Q: The target is plastocyanin from Geodermatophilaceae: MSRSHSSRSRTSARLRPAASALLLAGTLAVTAACGMESDTGSAAPAPSSSSPSSSSPSSSTASEPAAPSAPESAVQTITATEEDFSISVDQDSVPAGSYEIEALNSGGASHNLIVERDGEDVAATEILSPGGSETLTVDLEPGEYVFYCSVGAHRSMGMEITIEVT

The starting minibinder is: DDFYDYLLELMERIILYFKRLLAYLKRAGAPYAYSLLKAEYKYFLRFYEAVEEERRRRRRRRRRR

This is the structural model for those sequences.
């Protein structure tokens, strides 16, 4: 004899988009005078279980044996951080040379990074989802460059910055 | 489709109003209200991004004809 448990058919009452409209109206009741409070300051830090930490920094001092060819300088880096809807760079005036331009999408919308010179695109990333990144390798010559986002109307919304190359 | 173009244009205008209000709350020294509005803004951006992606997906399919 099998016992049958009454399986309730779950009528999933999915909340409608109207509930989202109610949440927007609720934000008008602003209590502006709050003290700073970290909202999850009681989360005990779990001990990290990183077991093999070979933390020997290799301090390699090259004692000066005469190197016959001077090593060329490391490729320089520009970090372009994309927000909604702005671009900031860690350097906006740089010497000419070879660069790795890291585009980091720190916003909630999709963005790309276009490098423009004299009205022409000289490098471009793919479209980066939120949290995505891509690195462009570009030779920068003296003059002005523009970094911008070509997604939708994002450029006109503020996603453009000028880089001076000297 | 013109529908997605119209919808995205409208949502972009809403985004600009969000940014203006967030800037105002920051100048006004209202950090709690700023944080609440910023959370609503981030949620709206996720919806905007989904609509933007759908338009890109539809345009790619049309170009493959």
């Amino acid at each position: 004899m099998s016992r049958s448990h009454s399986s309730r058919s779950r009528t999933s009452a999915r909340l409608r988009p109207a509930a989202s409209a109610l949440l927007l109206a609720g934000t008008l009741a602003v209590t502006a005078a709050c003290g700073m409070e970290s909202d999850t300051g009681s989360a005990a830090p779990a001990p990290s279980s990183s077991s093999p930490s070979s933390s020997s920094p290799s301090s390699s001092t090259a004692s000066e044996p005469a190197a016959p060819s001077a090593p060329e300088s490391a490729v320089q880096t520009i970090t372009a951080t994309e927000e909604d809807f702005s671009i900031s760079v860690d350097q906006d005036s740089v010497p000419a040379g070879s660069y790795e331009i890291e585009a980091l999408n720190s916003g909630g919308a999709s963005h790309n990074l276009i490098v423009e010179r004299d009205g022409e695109d000289v490098a471009a990333t793919e479209i980066l989802s939120p949290g995505g990144s891509e690195t462009l390798t570009v030779d920068l010559e003296p003059g002005e460059y523009v970094f911008y986002c070509s997604v939708g109307a994002h450029r006109s919304m503020g996603m453009e910055i000028t880089i001076e190359v000297t | 489709d013109d529908f997605y173009d119209y919808l995205l244009e409208l949502m972009e205008r809403i985004i600009l109003y969000f940014k203006r209000l967030l800037a105002y709350l920051k100048r006004a020294g209202a950090p709690y209200a700023y944080s609440l509005l910023k959370a609503e803004y981030k949620y709206f951006l996720r919806f905007y991004e989904a609509v933007e992606e759908e338009r890109r997906r539809r345009r790619r399919r049309r170009r493959r004809r």

A: Every structure and binding outcome here is computed, not measured.

Q: The first candidate changes the binder's E to Q at position 12, F to L at 18 and R to Q at 56. E12 rests against target M157 and R56 against target I127; F18 has no steady contact. Should these changes go into affinity maturation?

A: No; predicted binding weakens, with no reliable placement on the target. Altering contacts on both binder helices may be responsible.

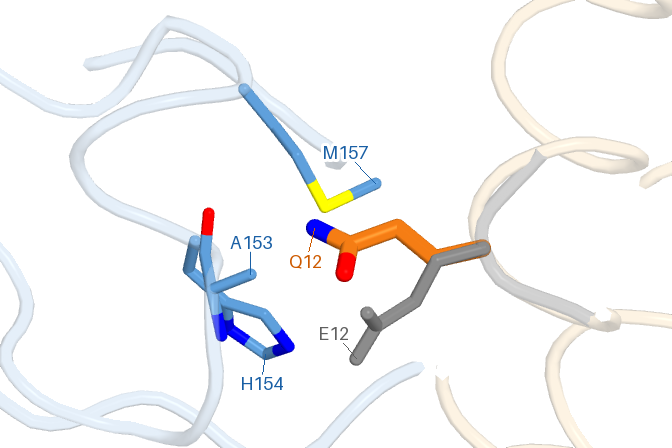
E to Q at position 12 near target A153, H154 and M157, with old side chains gray, new ones orange and the target blue. Here and below, any dashes link polar atoms that lie close in one sampled model; a bond that most other predictions lack is treated as absent in the text.

Q: Take E to V at 40, Y to T at 48 and E to A at 49. E40 has no steady contact. Y48 touches target F85 and A109 and hydrogen-bonds to H154; E49 touches target A109 and bonds to S110. Which design binds more strongly?

A: The starting design, by prediction; the candidate finds no convincing pose. Threonine and alanine probably cannot span the same gaps.

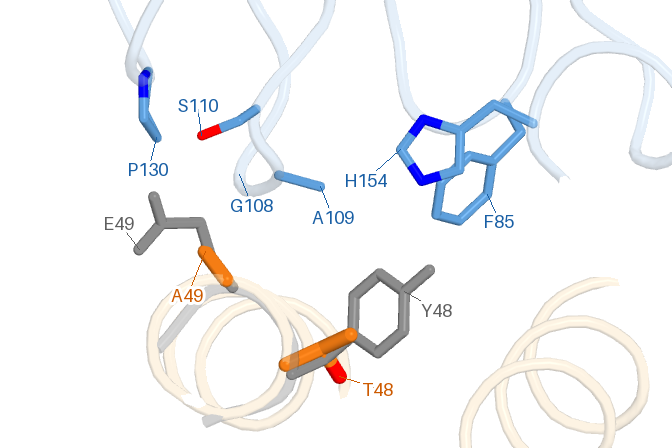
Y to T at 48 and E to A at 49, near target F85, A109, S110 and H154.

Q: How do Y to W at 43, off the interface, and E to L at 49, beside target A109 and S110, affect the favourability of binding?

A: It looks unaffected in the prediction, so neither is kept. The binder shifts, and L49 meets target G108 and A109. Binder E52 gains a hydrogen bond to target S110's backbone while binder K19 loses one to target D84's, perhaps an even trade.

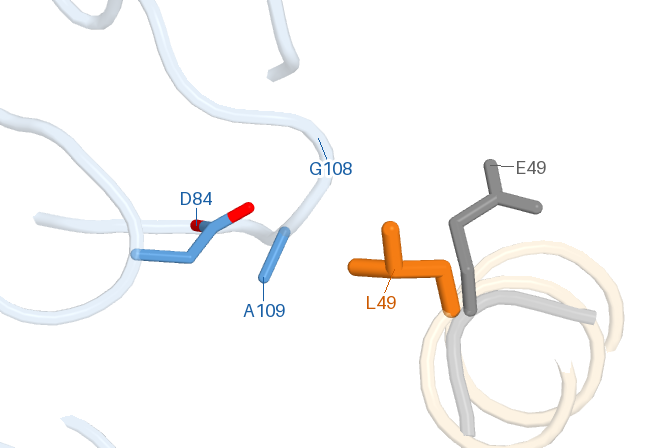
E to L at 49, near target D84, G108 and A109.

Q: Binder E52 hydrogen-bonds to target H154, and R56 lies against target I127. Are E to N at 52 and R to E at 56 worth pursuing?

A: No; they are expected to undermine binding, and no dependable pose emerges. Both shorter side chains may fall short of their partners.

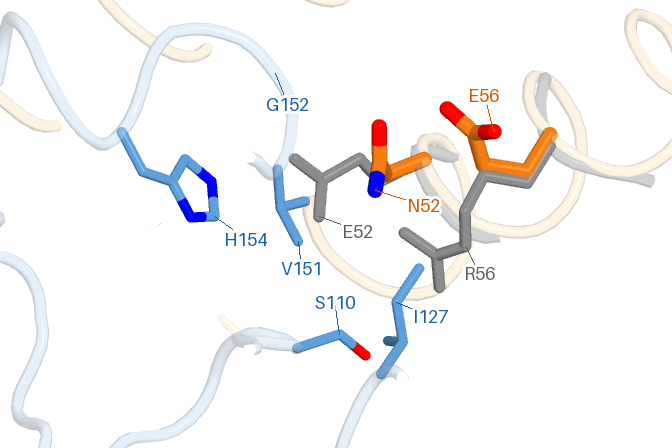
E to N at 52 and R to E at 56, near target I127 and H154.

Q: Binder Y41 grazes target D84 and F85, and L45 sits against both. How do Y to K at 41 and L to Q at 45 rank?

A: The starting design is predicted to bind more strongly. The candidate's placement is uncertain, plausibly because polar groups make poor neighbours for target F85's ring.

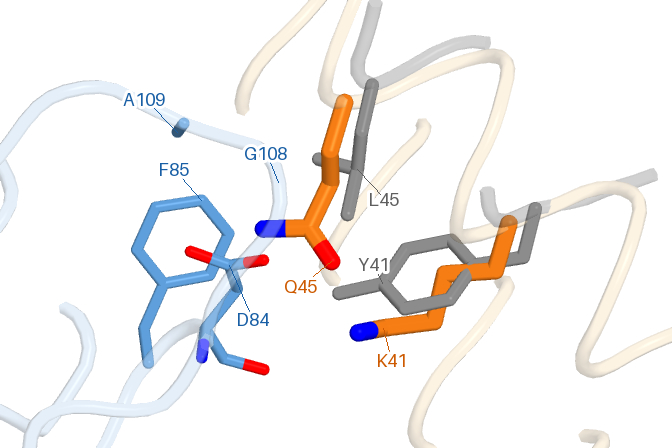
Y to K at 41 and L to Q at 45, near target D84 and F85.

Q: What happens to favourability with E to F at 12, against target M157, and Y to H at 41, skimming target D84 and F85?

A: Computed favourability falls, with no trustworthy pose. A rigid ring may fit poorly at 12, or histidine may be too polar at 41.

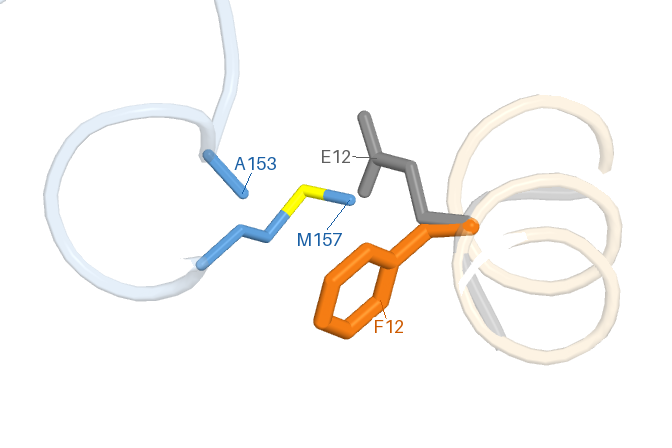
E to F at 12, near target A153 and M157.

Q: Should E to F at 12, I to A at 15 and Y to Q at 48 advance? E12 and I15 touch target M157, I15 and Y48 touch target F85, and Y48 also reaches target A109 and H154.

A: No; modelled binding suffers and the binder fails to settle. The changes at 15 and 48 likely strip nonpolar cover from target F85.

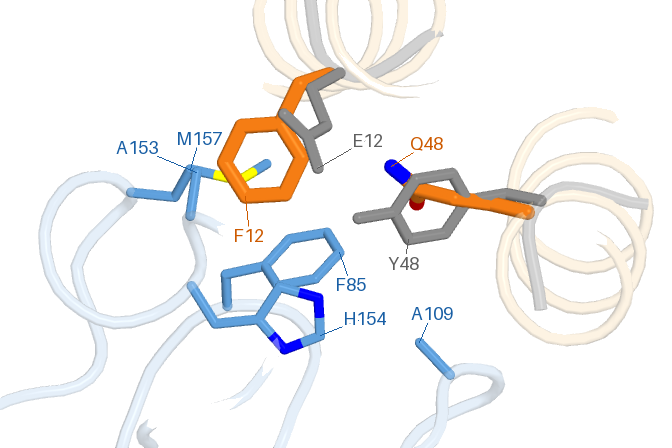
E to F at 12 and Y to Q at 48, near target F85, H154 and M157.

Q: Rank E to L at 40, L to Y at 45 and Y to R at 48. E40 is off the interface, while L45 and Y48 flank target F85.

A: The starting design comes out stronger in the prediction; the candidate has no clear pose. Tyrosine may crowd position 45, and arginine brings charge to a largely nonpolar patch.

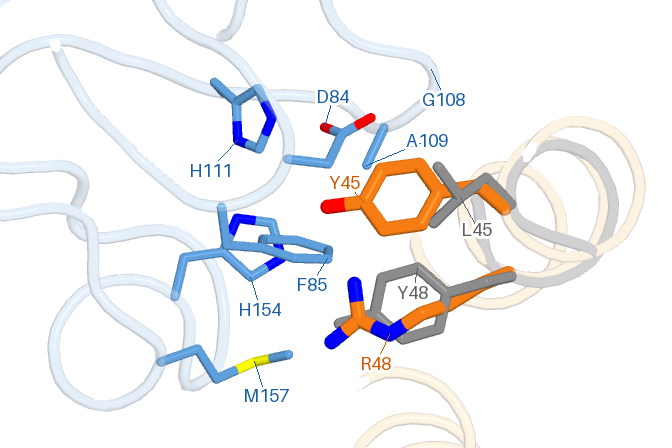
L to Y at 45 and Y to R at 48, near target D84, F85 and H154.

Q: How does favourability respond to K to M at 19, F to L at 47 and E to N at 49? K19 hydrogen-bonds to target D84's backbone, F47 has no steady contact, and E49 bonds to target S110.

A: It rises greatly in the prediction, making this the best design so far. In a shifted pose, M19 lies against target F85, and N49 touches target A109 and bonds to the backbone of G108 and S110. Binder E12 picks up target G152 and A153, while L45 leaves target F85 and E52 loses its bond to target H154. A greasy methionine and a backbone-bonding amide plausibly suit these loops, though neither is tested alone.

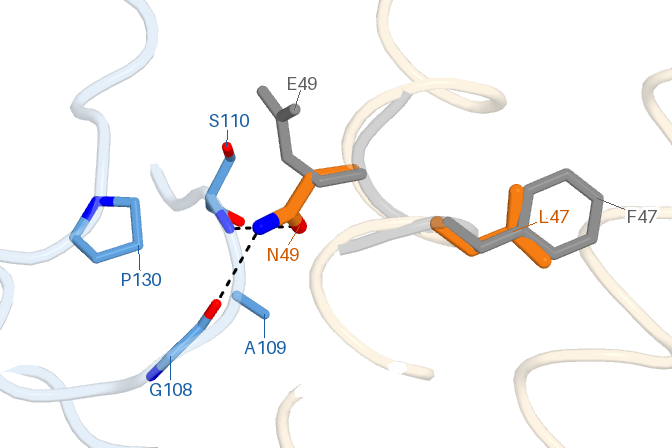
E to N at 49 and F to L at 47, with target G108, A109 and S110.

Q: From that design, should I to V at 14, Y to F at 32 and E to M at 40 go forward? I14 has no steady contact, Y32 touches target M36, and E40 brushes target L28.

A: No; they are predicted to weaken binding. The pose moves, and none of the new residues holds a contact. Losing those outlying contacts might matter.

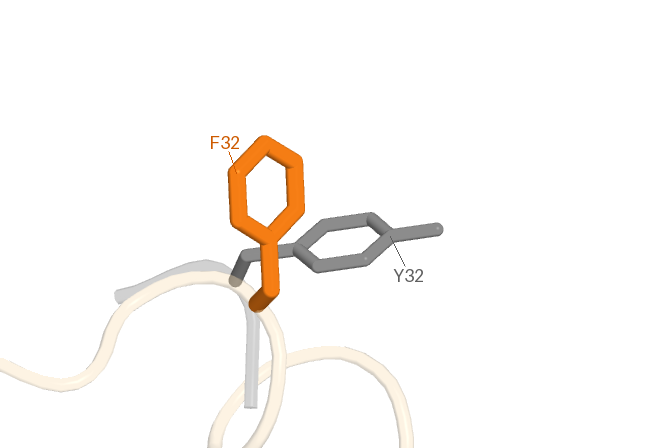
Y to F at 32, with no target residue close enough to draw.

Q: Compare F to V at 18, off the interface, and R to V at 56, against target I127, with the best design so far.

A: The best design so far is expected to bind far more strongly. The candidate shifts, and neither valine steadily touches the target. Position 56 may need length, or F18 may brace the binder's fold.

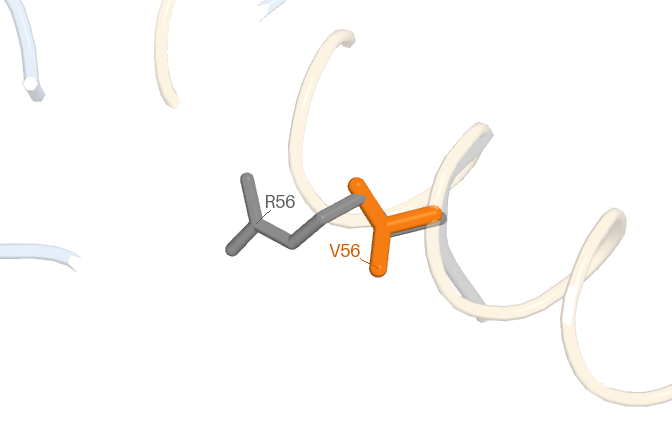
R to V at 56, with no target residue close enough to draw.

Q: What about favourability with I to V at 15, Y to F at 41 and L to V at 45? I15 touches target F85, Y41 grazes target D84 and F85, and L45 touches target G108.

A: Predicted favourability goes up, and all three are kept. The binder repositions: V15 meets target F85 and M157, F41 meets F85, and V45 meets D84, F85, G108 and A109. Binder Y48 gains target F85 and M157, and N49 adds a bond to target S110, though E12 leaves target G152 and A153. Slightly smaller nonpolar residues may let the helices nestle closer.

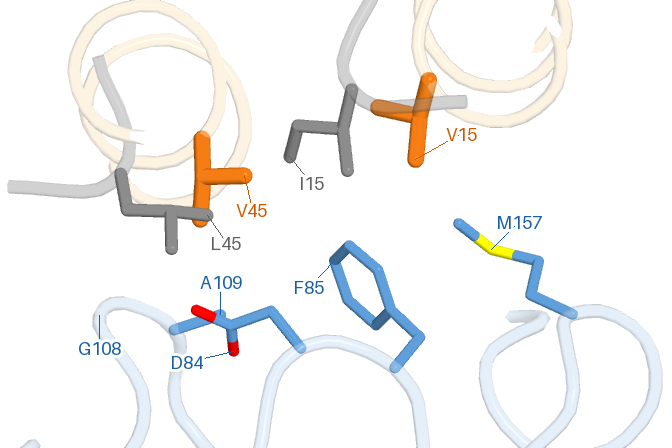
I to V at 15 and L to V at 45, near target D84, F85 and M157.

Q: Do E to K at 12, against target M157, and A to M at 50, off the interface, merit inclusion?

A: Yes; they are predicted to boost binding and join the best design so far. The pose shifts, but K12 still touches target M157 and M50 has no steady contact, so these contacts leave the gain unexplained.

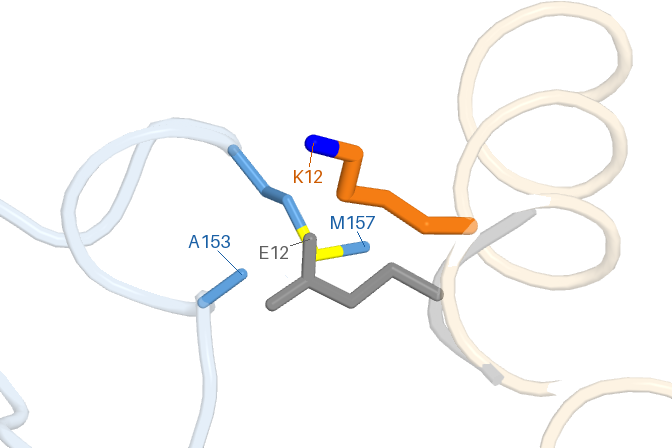
E to K at 12, near target A153 and M157.

Q: Where do L to I at 10 and R to A at 63, both off the interface, rank?

A: Predicted binding is about level with the best design so far, which stays. Despite a shift in pose, neither new residue engages the target.

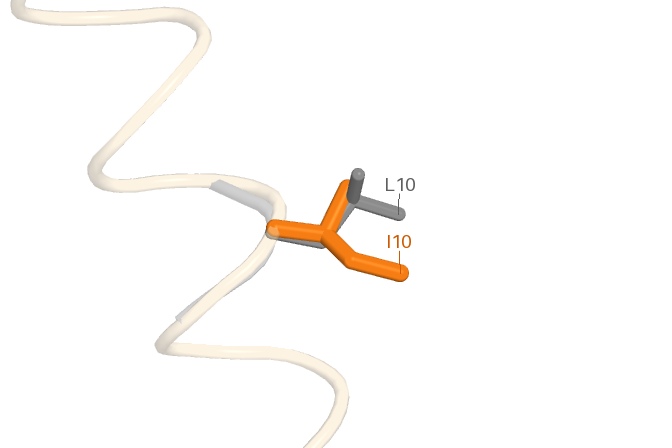
L to I at 10, with no target residue close enough to draw.

Q: How is favourability affected by L to F at 36, E to L at 40 and R to F at 64, none in steady contact with the target?

A: It drops sharply in the prediction. The binder moves and the new residues also lack steady contacts, so any effect is presumably indirect.

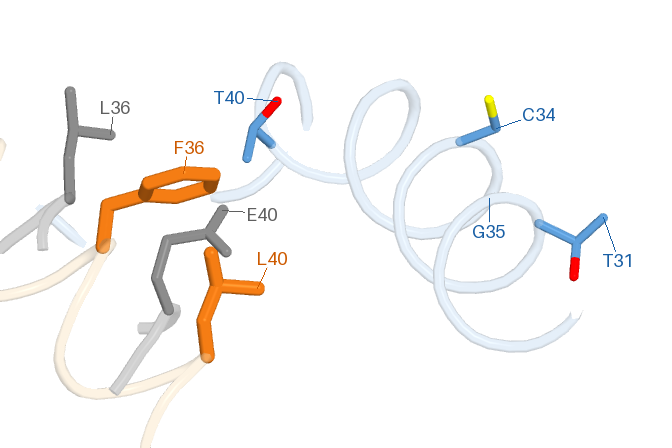
L to F at 36 and E to L at 40, near target T31, C34, G35 and T40.

Q: Should Y to T at 43, E to Q at 52 and R to W at 64 be adopted? Y43 brushes target V30, E52 touches and hydrogen-bonds to target H154, and R64 has no steady contact.

A: No; predicted binding is far weaker, with no credible pose. Glutamine lacks the charge that may favour pairing with target H154, though the other changes could contribute.

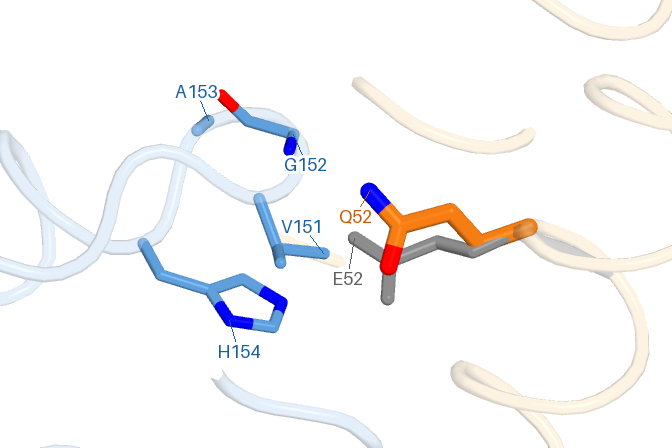
E to Q at 52, near target V151, G152, A153 and H154.

Q: Which design is best overall?

A: The one carrying K12, V15, M19, F41, V45, L47, N49 and M50. It has a confidently modelled interface and is predicted to bind far better than the start: DDFYDYLLELMKRIVLYFMRLLAYLKRAGAPYAYSLLKAEFKYFVRLYNMVEEERRRRRRRRRRR

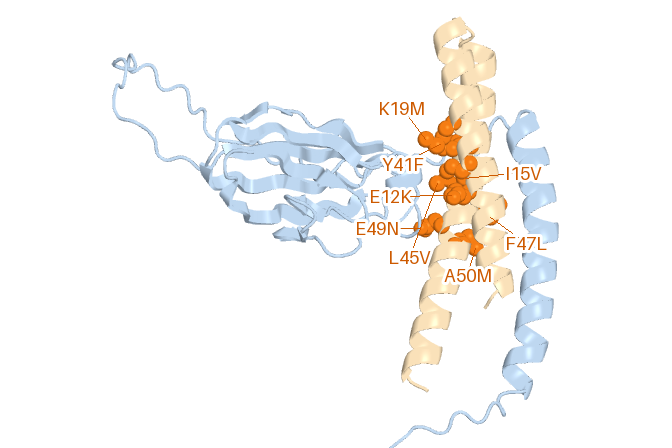
The final complex, with the target pale blue, the binder pale orange and changed side chains as orange spheres.

Q: What does this target want from a binder?

A: The predictions favour nonpolar cover for target F85 and M157, supplied by binder V15, L16, M19, V45 and Y48, with K12's long chain alongside. Valine suffices at 15 and 45, while 48 appears to want its ring. At the polar edge, they favour hydrogen bonds from binder N49 and E53 to target S110 and from E52 to target H154, plus R56's long reach to target I127.

They disfavour candidates with polar replacements at 41, 45 or 48, shorter residues at 18 or 56, amides at 52, or nonpolar residues at 40. Since every change comes bundled with others, each preference remains an inference.